Scientist: The target is a virulence factor domain-containing protein from Chloroflexota, possibly just one domain of it. Its site mixes greasy side chains with acids, amides and exposed backbone. How does a nanobody cover the greasy parts while satisfying the polar groups beside them?

The target sequence is MTINIRIMYWKEIPLQVEGVEGSNRNSFTLDSRFQEAADAIAMFDGSYGSDAYLDGFQWKEHGTFEGDLDTVVNLKLKEINERMPENFVSILRDLIKKNKRNPSPGSIDYLWNENG

The starting nanobody is QVQLVETGGGLVQAGGSLRLSCAASGNTIELYVFGWFRQAPGKQRELVAAILNDRFTHYADSVKGRFTISRDNTKGSVYLQMNSLKPEDTAVYYCAARDPNEGPGGDIYWGRGTQVTVSS

Colleague: Everything said here about binding comes from computed structures and outcomes, with nothing measured. Numbering runs sequentially along each chain, without an antibody scheme. At the start, the binder's framework lies against the target's helical stretch around Asp51 and Leu54, CDR2 reaches Gln16 and Gln35, and CDR3 follows the strand carrying Phe57 and Trp59. Each design is compared with the parent, the best one so far.

Scientist: What happens with Gly35Glu/Gly105Ala in the binder?

Colleague: It is a large predicted loss. The two glycines only graze the target's Leu54 and Asp55, respectively, and the variant has no reliable placement to inspect. A new acid beside a leucine may be costly, but the swaps cannot be separated.

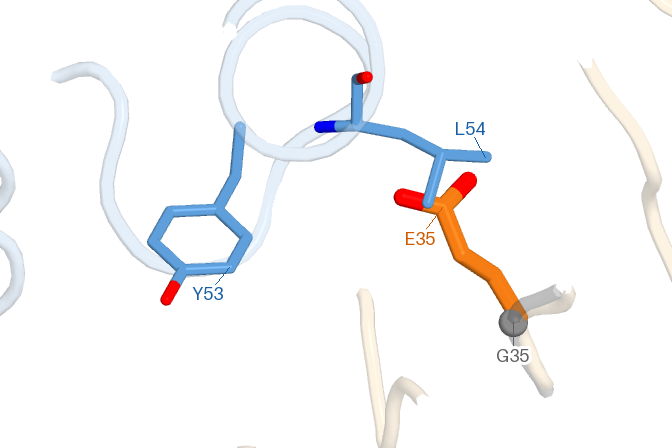
Gly35Glu, overlaid on the parent's pose near the target's Tyr53 and Leu54, with the old side chain gray, the new one orange and target residues blue. Dashes in these pictures mark polar contacts in a single prediction; only those that persist from model to model count as bonds in the text.

Scientist: How does Asn53Leu/Pro100Leu fare?

Colleague: It is computed to be strongly unfavorable. Binder position 53 trades a hydrogen bond to the target's Gln16 for contact with Trp59. Leu100 still meets the target's Met8 and Phe57 but lacks proline's contact and backbone hydrogen bond with Trp59. The binder's Arg98 also loses its bond to the target's Asp55 backbone. Greasy contact seems a poor substitute for these bonds.

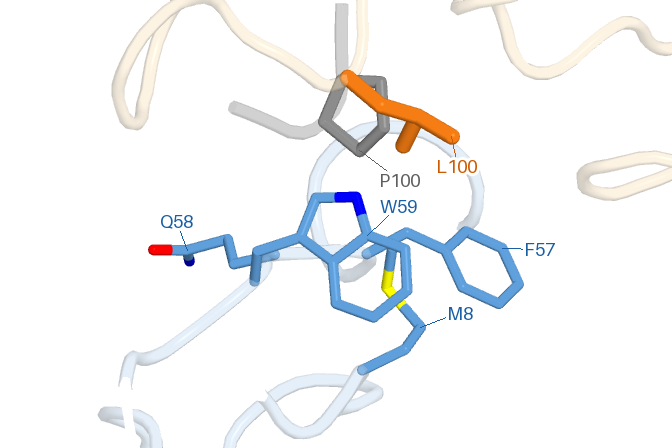
Pro100Leu beside the target's Met8, Phe57, Gln58 and Trp59.

Scientist: And Val33Phe/Gly103Arg/Gly105Thr?

Colleague: That is predicted to be damaging. The binder's Val33 rests against the target's Leu54 and Phe57, whereas phenylalanine leaves Leu54 for Met8, which the binder's Pro100 no longer touches. Both glycine replacements stay peripheral. Hydrogen bonds from the binder's Thr57 and Arg98 disappear too, so the ring may crowd its neighbors.

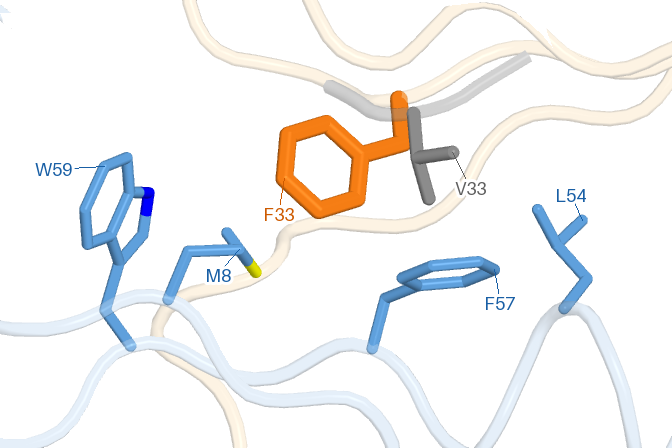
Val33Phe among the target's Met8, Leu54, Phe57 and Trp59.

Scientist: What about Phe56Tyr?

Colleague: This is a predicted gain, and it becomes the parent. The CDR2 ring remains nestled against the target's Leu15, Gln35 and Phe57, and now hydrogen-bonds to the target's Tyr53. The hydroxyl probably helps by finding a polar partner without sacrificing any packing.

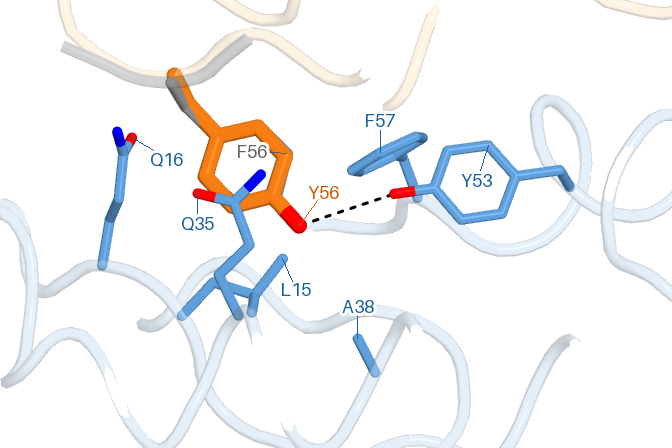
Phe56Tyr with the target's Leu15, Gln16, Gln35, Ala38, Tyr53 and Phe57.

Scientist: What comes of Leu52Val/Tyr56His/Ile108Phe?

Colleague: The combination is predicted to be very damaging. Binder Val52 adds the target's Phe57 to its Met8 contact, and Phe108 presses on the target's Asp51, Leu54 and Asp55, which isoleucine only skims. But His56 abandons the target's Gln35, Tyr53 and Phe57 for Gln16 and Thr29, and the binder's Thr57, His58 and Asp61 each lose a hydrogen bond. The added contacts apparently cannot offset a disturbed CDR2.

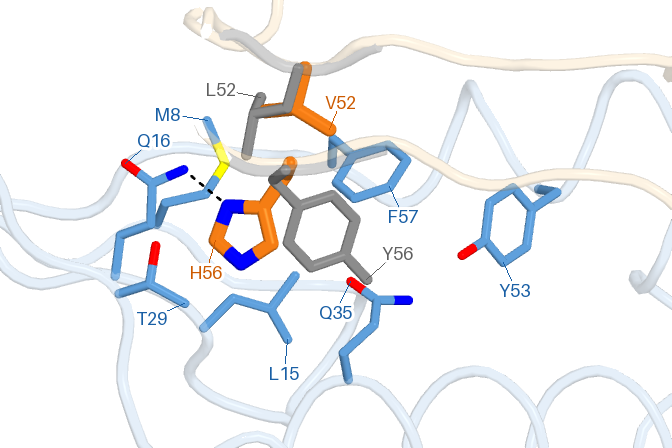
Tyr56His and Leu52Val near the target's Met8, Leu15, Gln16, Thr29, Gln35, Tyr53 and Phe57.

Scientist: How about Asn53Asp/Arg98Lys/Pro100Thr?

Colleague: It is computed to be favorable, and all three swaps carry forward. Binder Asp53 retains the bond to the target's Gln16. Lys98 keeps the salt bridge to the target's Asp55 and bonds to the backbone of both Asp55 and Phe57, where the parent's arginine reaches only Phe57's. Thr100 gives up some packing but preserves the backbone bond to the target's Trp59 and adds a second hydrogen bond there. Better pairing with that strand edge is a plausible reason, though no single swap can claim the credit.

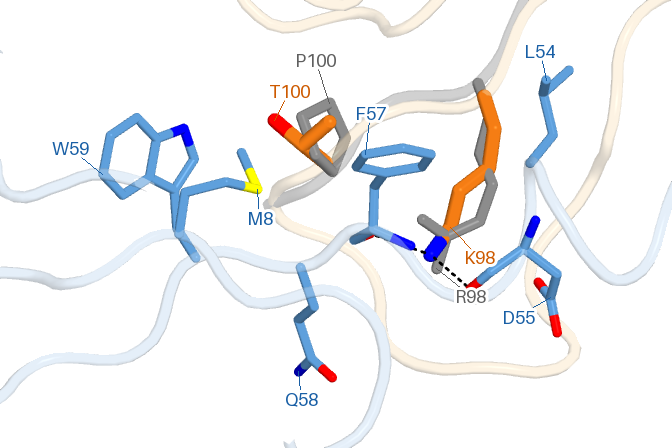
Pro100Thr and Arg98Lys along the target's Met8, Leu54, Asp55, Phe57, Gln58 and Trp59.

Scientist: What does Leu31Thr/Asp53Glu do?

Colleague: It brings a large predicted loss. Binder position 31, in CDR1, loses its faint touch on the target's Arg6, while Glu53 bonds to the target's Thr29 as well as Gln16. These contacts don't explain the drop.

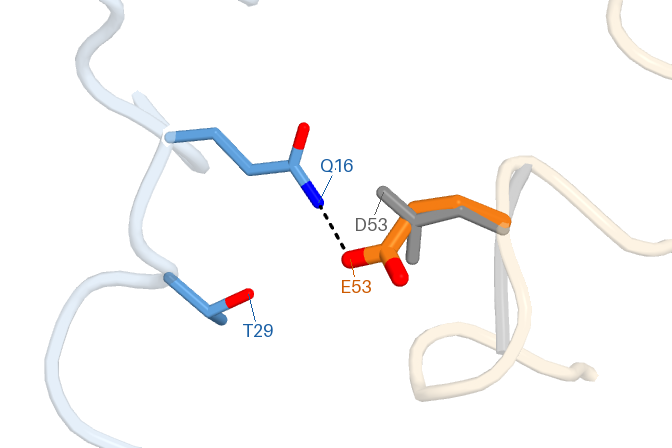
Asp53Glu beside the target's Gln16 and Thr29.

Scientist: And the double reversion, Tyr56Phe/Lys98Arg?

Colleague: That is computed to be unfavorable. Binder Arg98 keeps the salt bridge but misses the target's Asp55 backbone. Both rings at position 56 touch the same residues, and this parent's model shows no bond from that hydroxyl to the target's Tyr53, so that bond may be marginal. The result supports tyrosine and lysine as a pair.

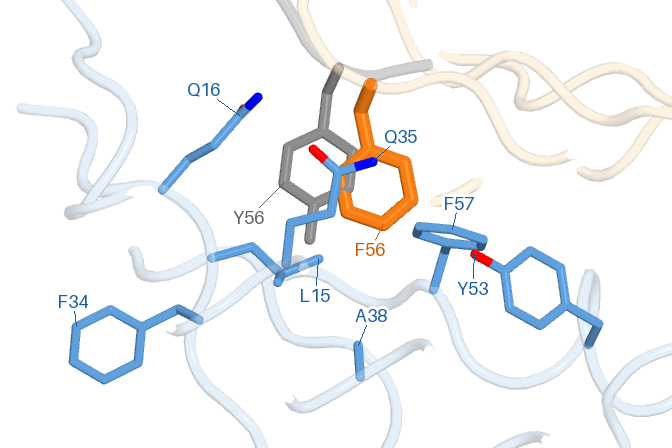
Tyr56Phe with the target's Leu15, Gln16, Phe34, Gln35, Ala38, Tyr53 and Phe57.

Scientist: What about Thr100Phe alone?

Colleague: It is predicted to be severely damaging. The binder's new ring lies against the target's Met8 and Trp59, but both hydrogen bonds to Trp59 vanish, as does the one from binder Lys98 to the target's Phe57 backbone. Leucine here also lacks the backbone bond, suggesting that bulk pushes CDR3 off the strand.

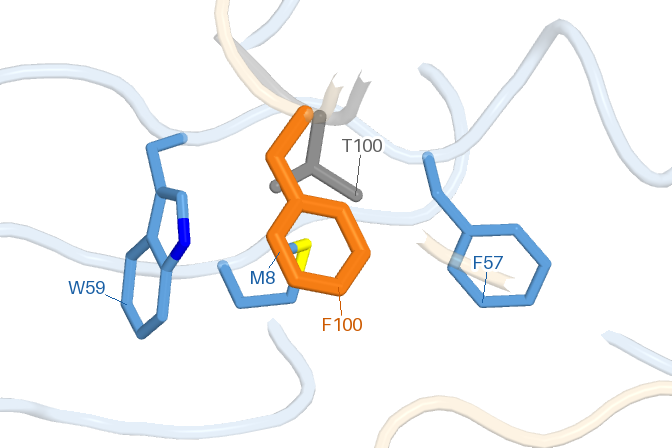
Thr100Phe next to the target's Met8, Phe57 and Trp59.

Scientist: How does Phe34Arg/Gly35Pro/Asp53Glu turn out?

Colleague: The predicted loss is large. The binder shifts on the target: Pro35 meets the target's Leu54, Arg34 has no lasting partner, and Glu53 leaves the target's Gln16 to sit near Glu18, a like charge. Some new contacts form, but the binder's Phe37, Ala50 and Leu52 each lose one. Charge repulsion or a distorted binder strand could be responsible.

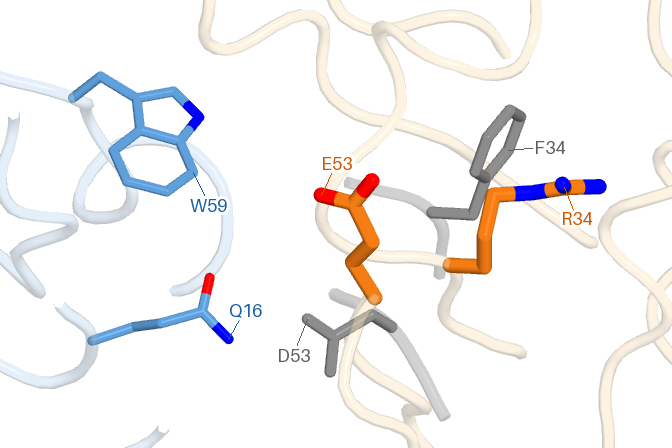
Asp53Glu and Phe34Arg with the target's Gln16 and Trp59.

Scientist: And Asp53His?

Colleague: It is computed to be unfavorable. Histidine keeps the bond to the target's Gln16 and adds a bond and packing with Thr29, yet the binder's Arg55 loses both hydrogen bonds to the target's Ser27. Since the leucine and glutamate designs also fall behind, this position seems to suit a short polar side chain.

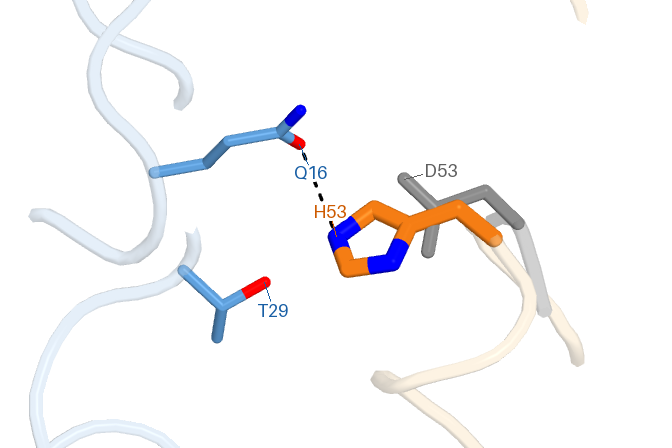
Asp53His beside the target's Gln16 and Thr29.

Scientist: What is the result of Asp99Asn/Pro104Ala?

Colleague: The pair is predicted to be advantageous and joins the parent. Binder position 99 has no persistent target contact either way, and position 104 just brushes the target's Asp55 and Gln58 in both. The contacts offer no explanation. Removing a negative charge near an acidic surface, or relaxing CDR3, might help.

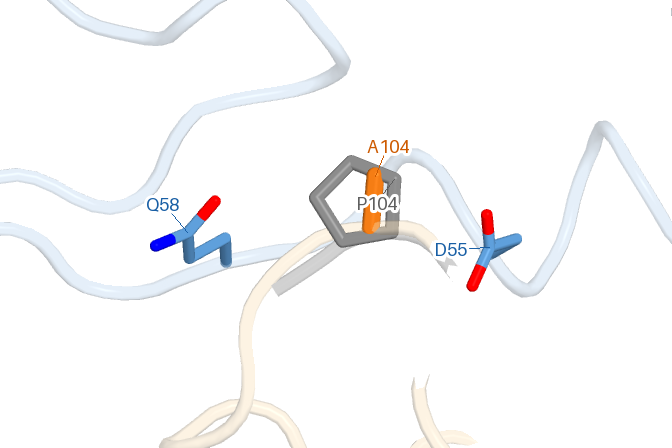
Pro104Ala near the target's Asp55 and Gln58.

Scientist: What happens with Tyr56Asn?

Colleague: There is a predicted loss. The amide hydrogen-bonds to the target's Gln16 and Gln35, but the ring's packing against Leu15, Gln35 and Phe57 is gone, along with its bond to the target's Tyr53. The binder's Thr57 and His58 each lose a hydrogen bond too. Polarity alone apparently cannot replace the ring.

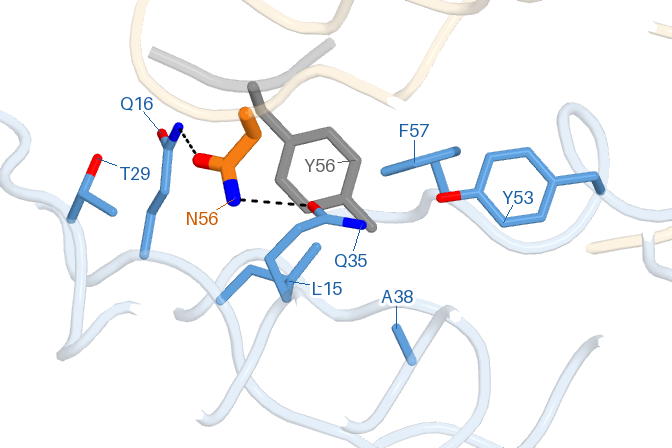
Tyr56Asn among the target's Leu15, Gln16, Thr29, Gln35, Ala38, Tyr53 and Phe57.

Scientist: And Ala96Leu?

Colleague: That swap is computed to be unfavorable. At the base of CDR3, leucine reaches the target's Leu54, which alanine hardly meets. The binder's Leu47 also gains contact with Leu54, but its Phe37 loses it, so the extra bulk probably disrupts an existing fit.

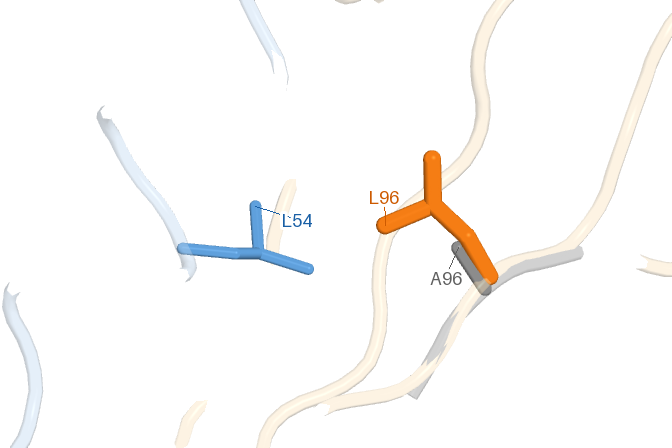
Ala96Leu against the target's Leu54.

Scientist: What about Tyr56Lys?

Colleague: It is predicted to be highly damaging. No trustworthy binding geometry emerges, so lysine's contacts are unknown. A flexible, charged chain is presumably a poor replacement for a ring seated against the target's Leu15 and Phe57.

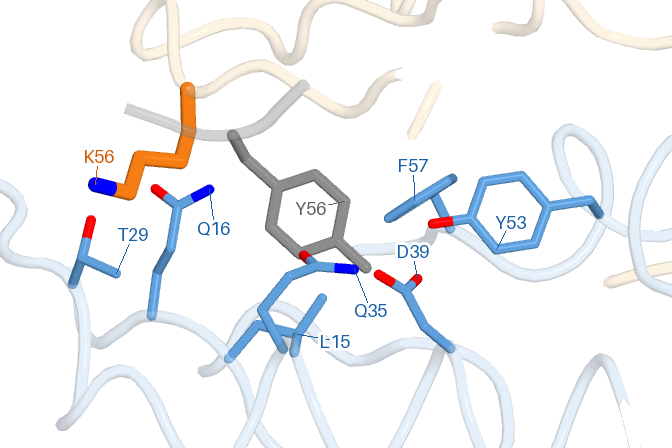
Tyr56Lys with the target's Leu15, Gln16, Thr29, Gln35, Asp39, Tyr53 and Phe57.

Scientist: How does Gly35Ala/Arg55Pro fare?

Colleague: It gives a large predicted loss. Binder Ala35 gains contact with the target's Leu54, but Pro55 forfeits both of arginine's bonds to the target's Ser27. The binder's Asp53 and Tyr59 also lose their bonds to the target's Gln16 and Tyr48, respectively. Proline may reshape CDR2, though alanine could share the blame.

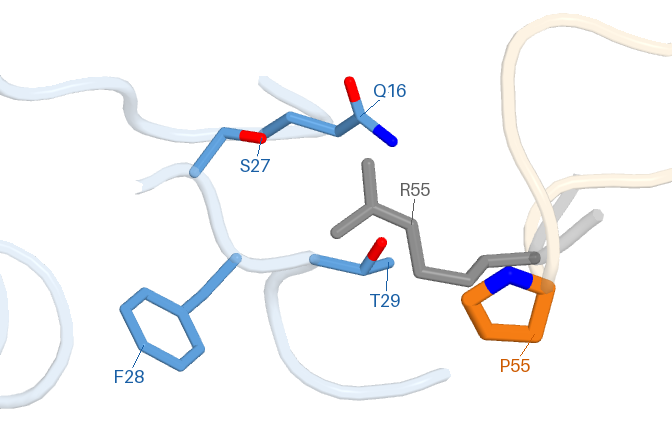
Arg55Pro near the target's Gln16, Ser27, Phe28 and Thr29.

Scientist: Which design is best overall?

Colleague: The one carrying Asn53Asp/Phe56Tyr/Arg98Lys/Asp99Asn/Pro100Thr/Pro104Ala. It is a large predicted gain over the start, with a confidently modelled interface.

Its sequence is QVQLVETGGGLVQAGGSLRLSCAASGNTIELYVFGWFRQAPGKQRELVAAILDDRYTHYADSVKGRFTISRDNTKGSVYLQMNSLKPEDTAVYYCAAKNTNEGAGGDIYWGRGTQVTVSS

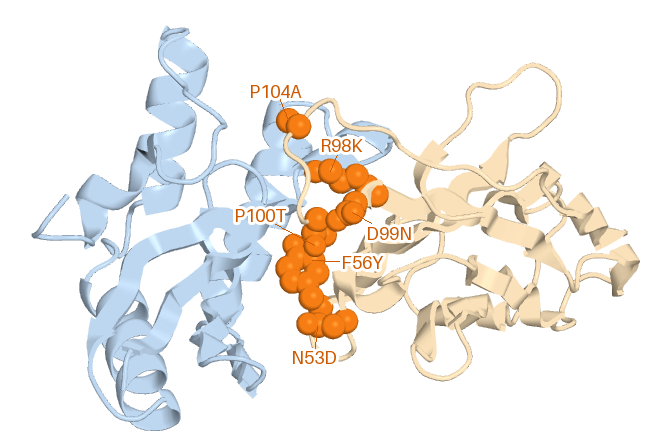
The final complex, with the target pale blue, the binder pale orange and side chains that differ from the start as orange spheres.

Scientist: So what does this target want from a binder?

Colleague: In CDR2, the predictions favor a large aromatic at 56, preferably tyrosine, against the target's Leu15, Gln35 and Phe57, and a short polar residue at 53 facing Gln16. Around them, the binder's Arg55, Thr57 and His58 hydrogen-bond to the target's Ser27, Gln35 and Asp39, respectively. In CDR3, they favor a cation at 98 beside the target's Asp55 and a compact residue at 100 that preserves backbone pairing with Trp59, with lysine and threonine the best combination seen. Asn99 and Ala104 are favored together, for unclear reasons. The binder's Val33, Phe37, Leu47 and Leu52 supply greasy cover for the target's Met8, Tyr53, Leu54 and Phe57.

The predictions argue against bulk at binder positions 53, 96 and 100, and against small polar or charged residues at 56. Every design replacing the binder's Gly35 is computed to be much worse, although always alongside other swaps. Above all, they disfavor gaining one contact at the cost of the hydrogen bonds around it.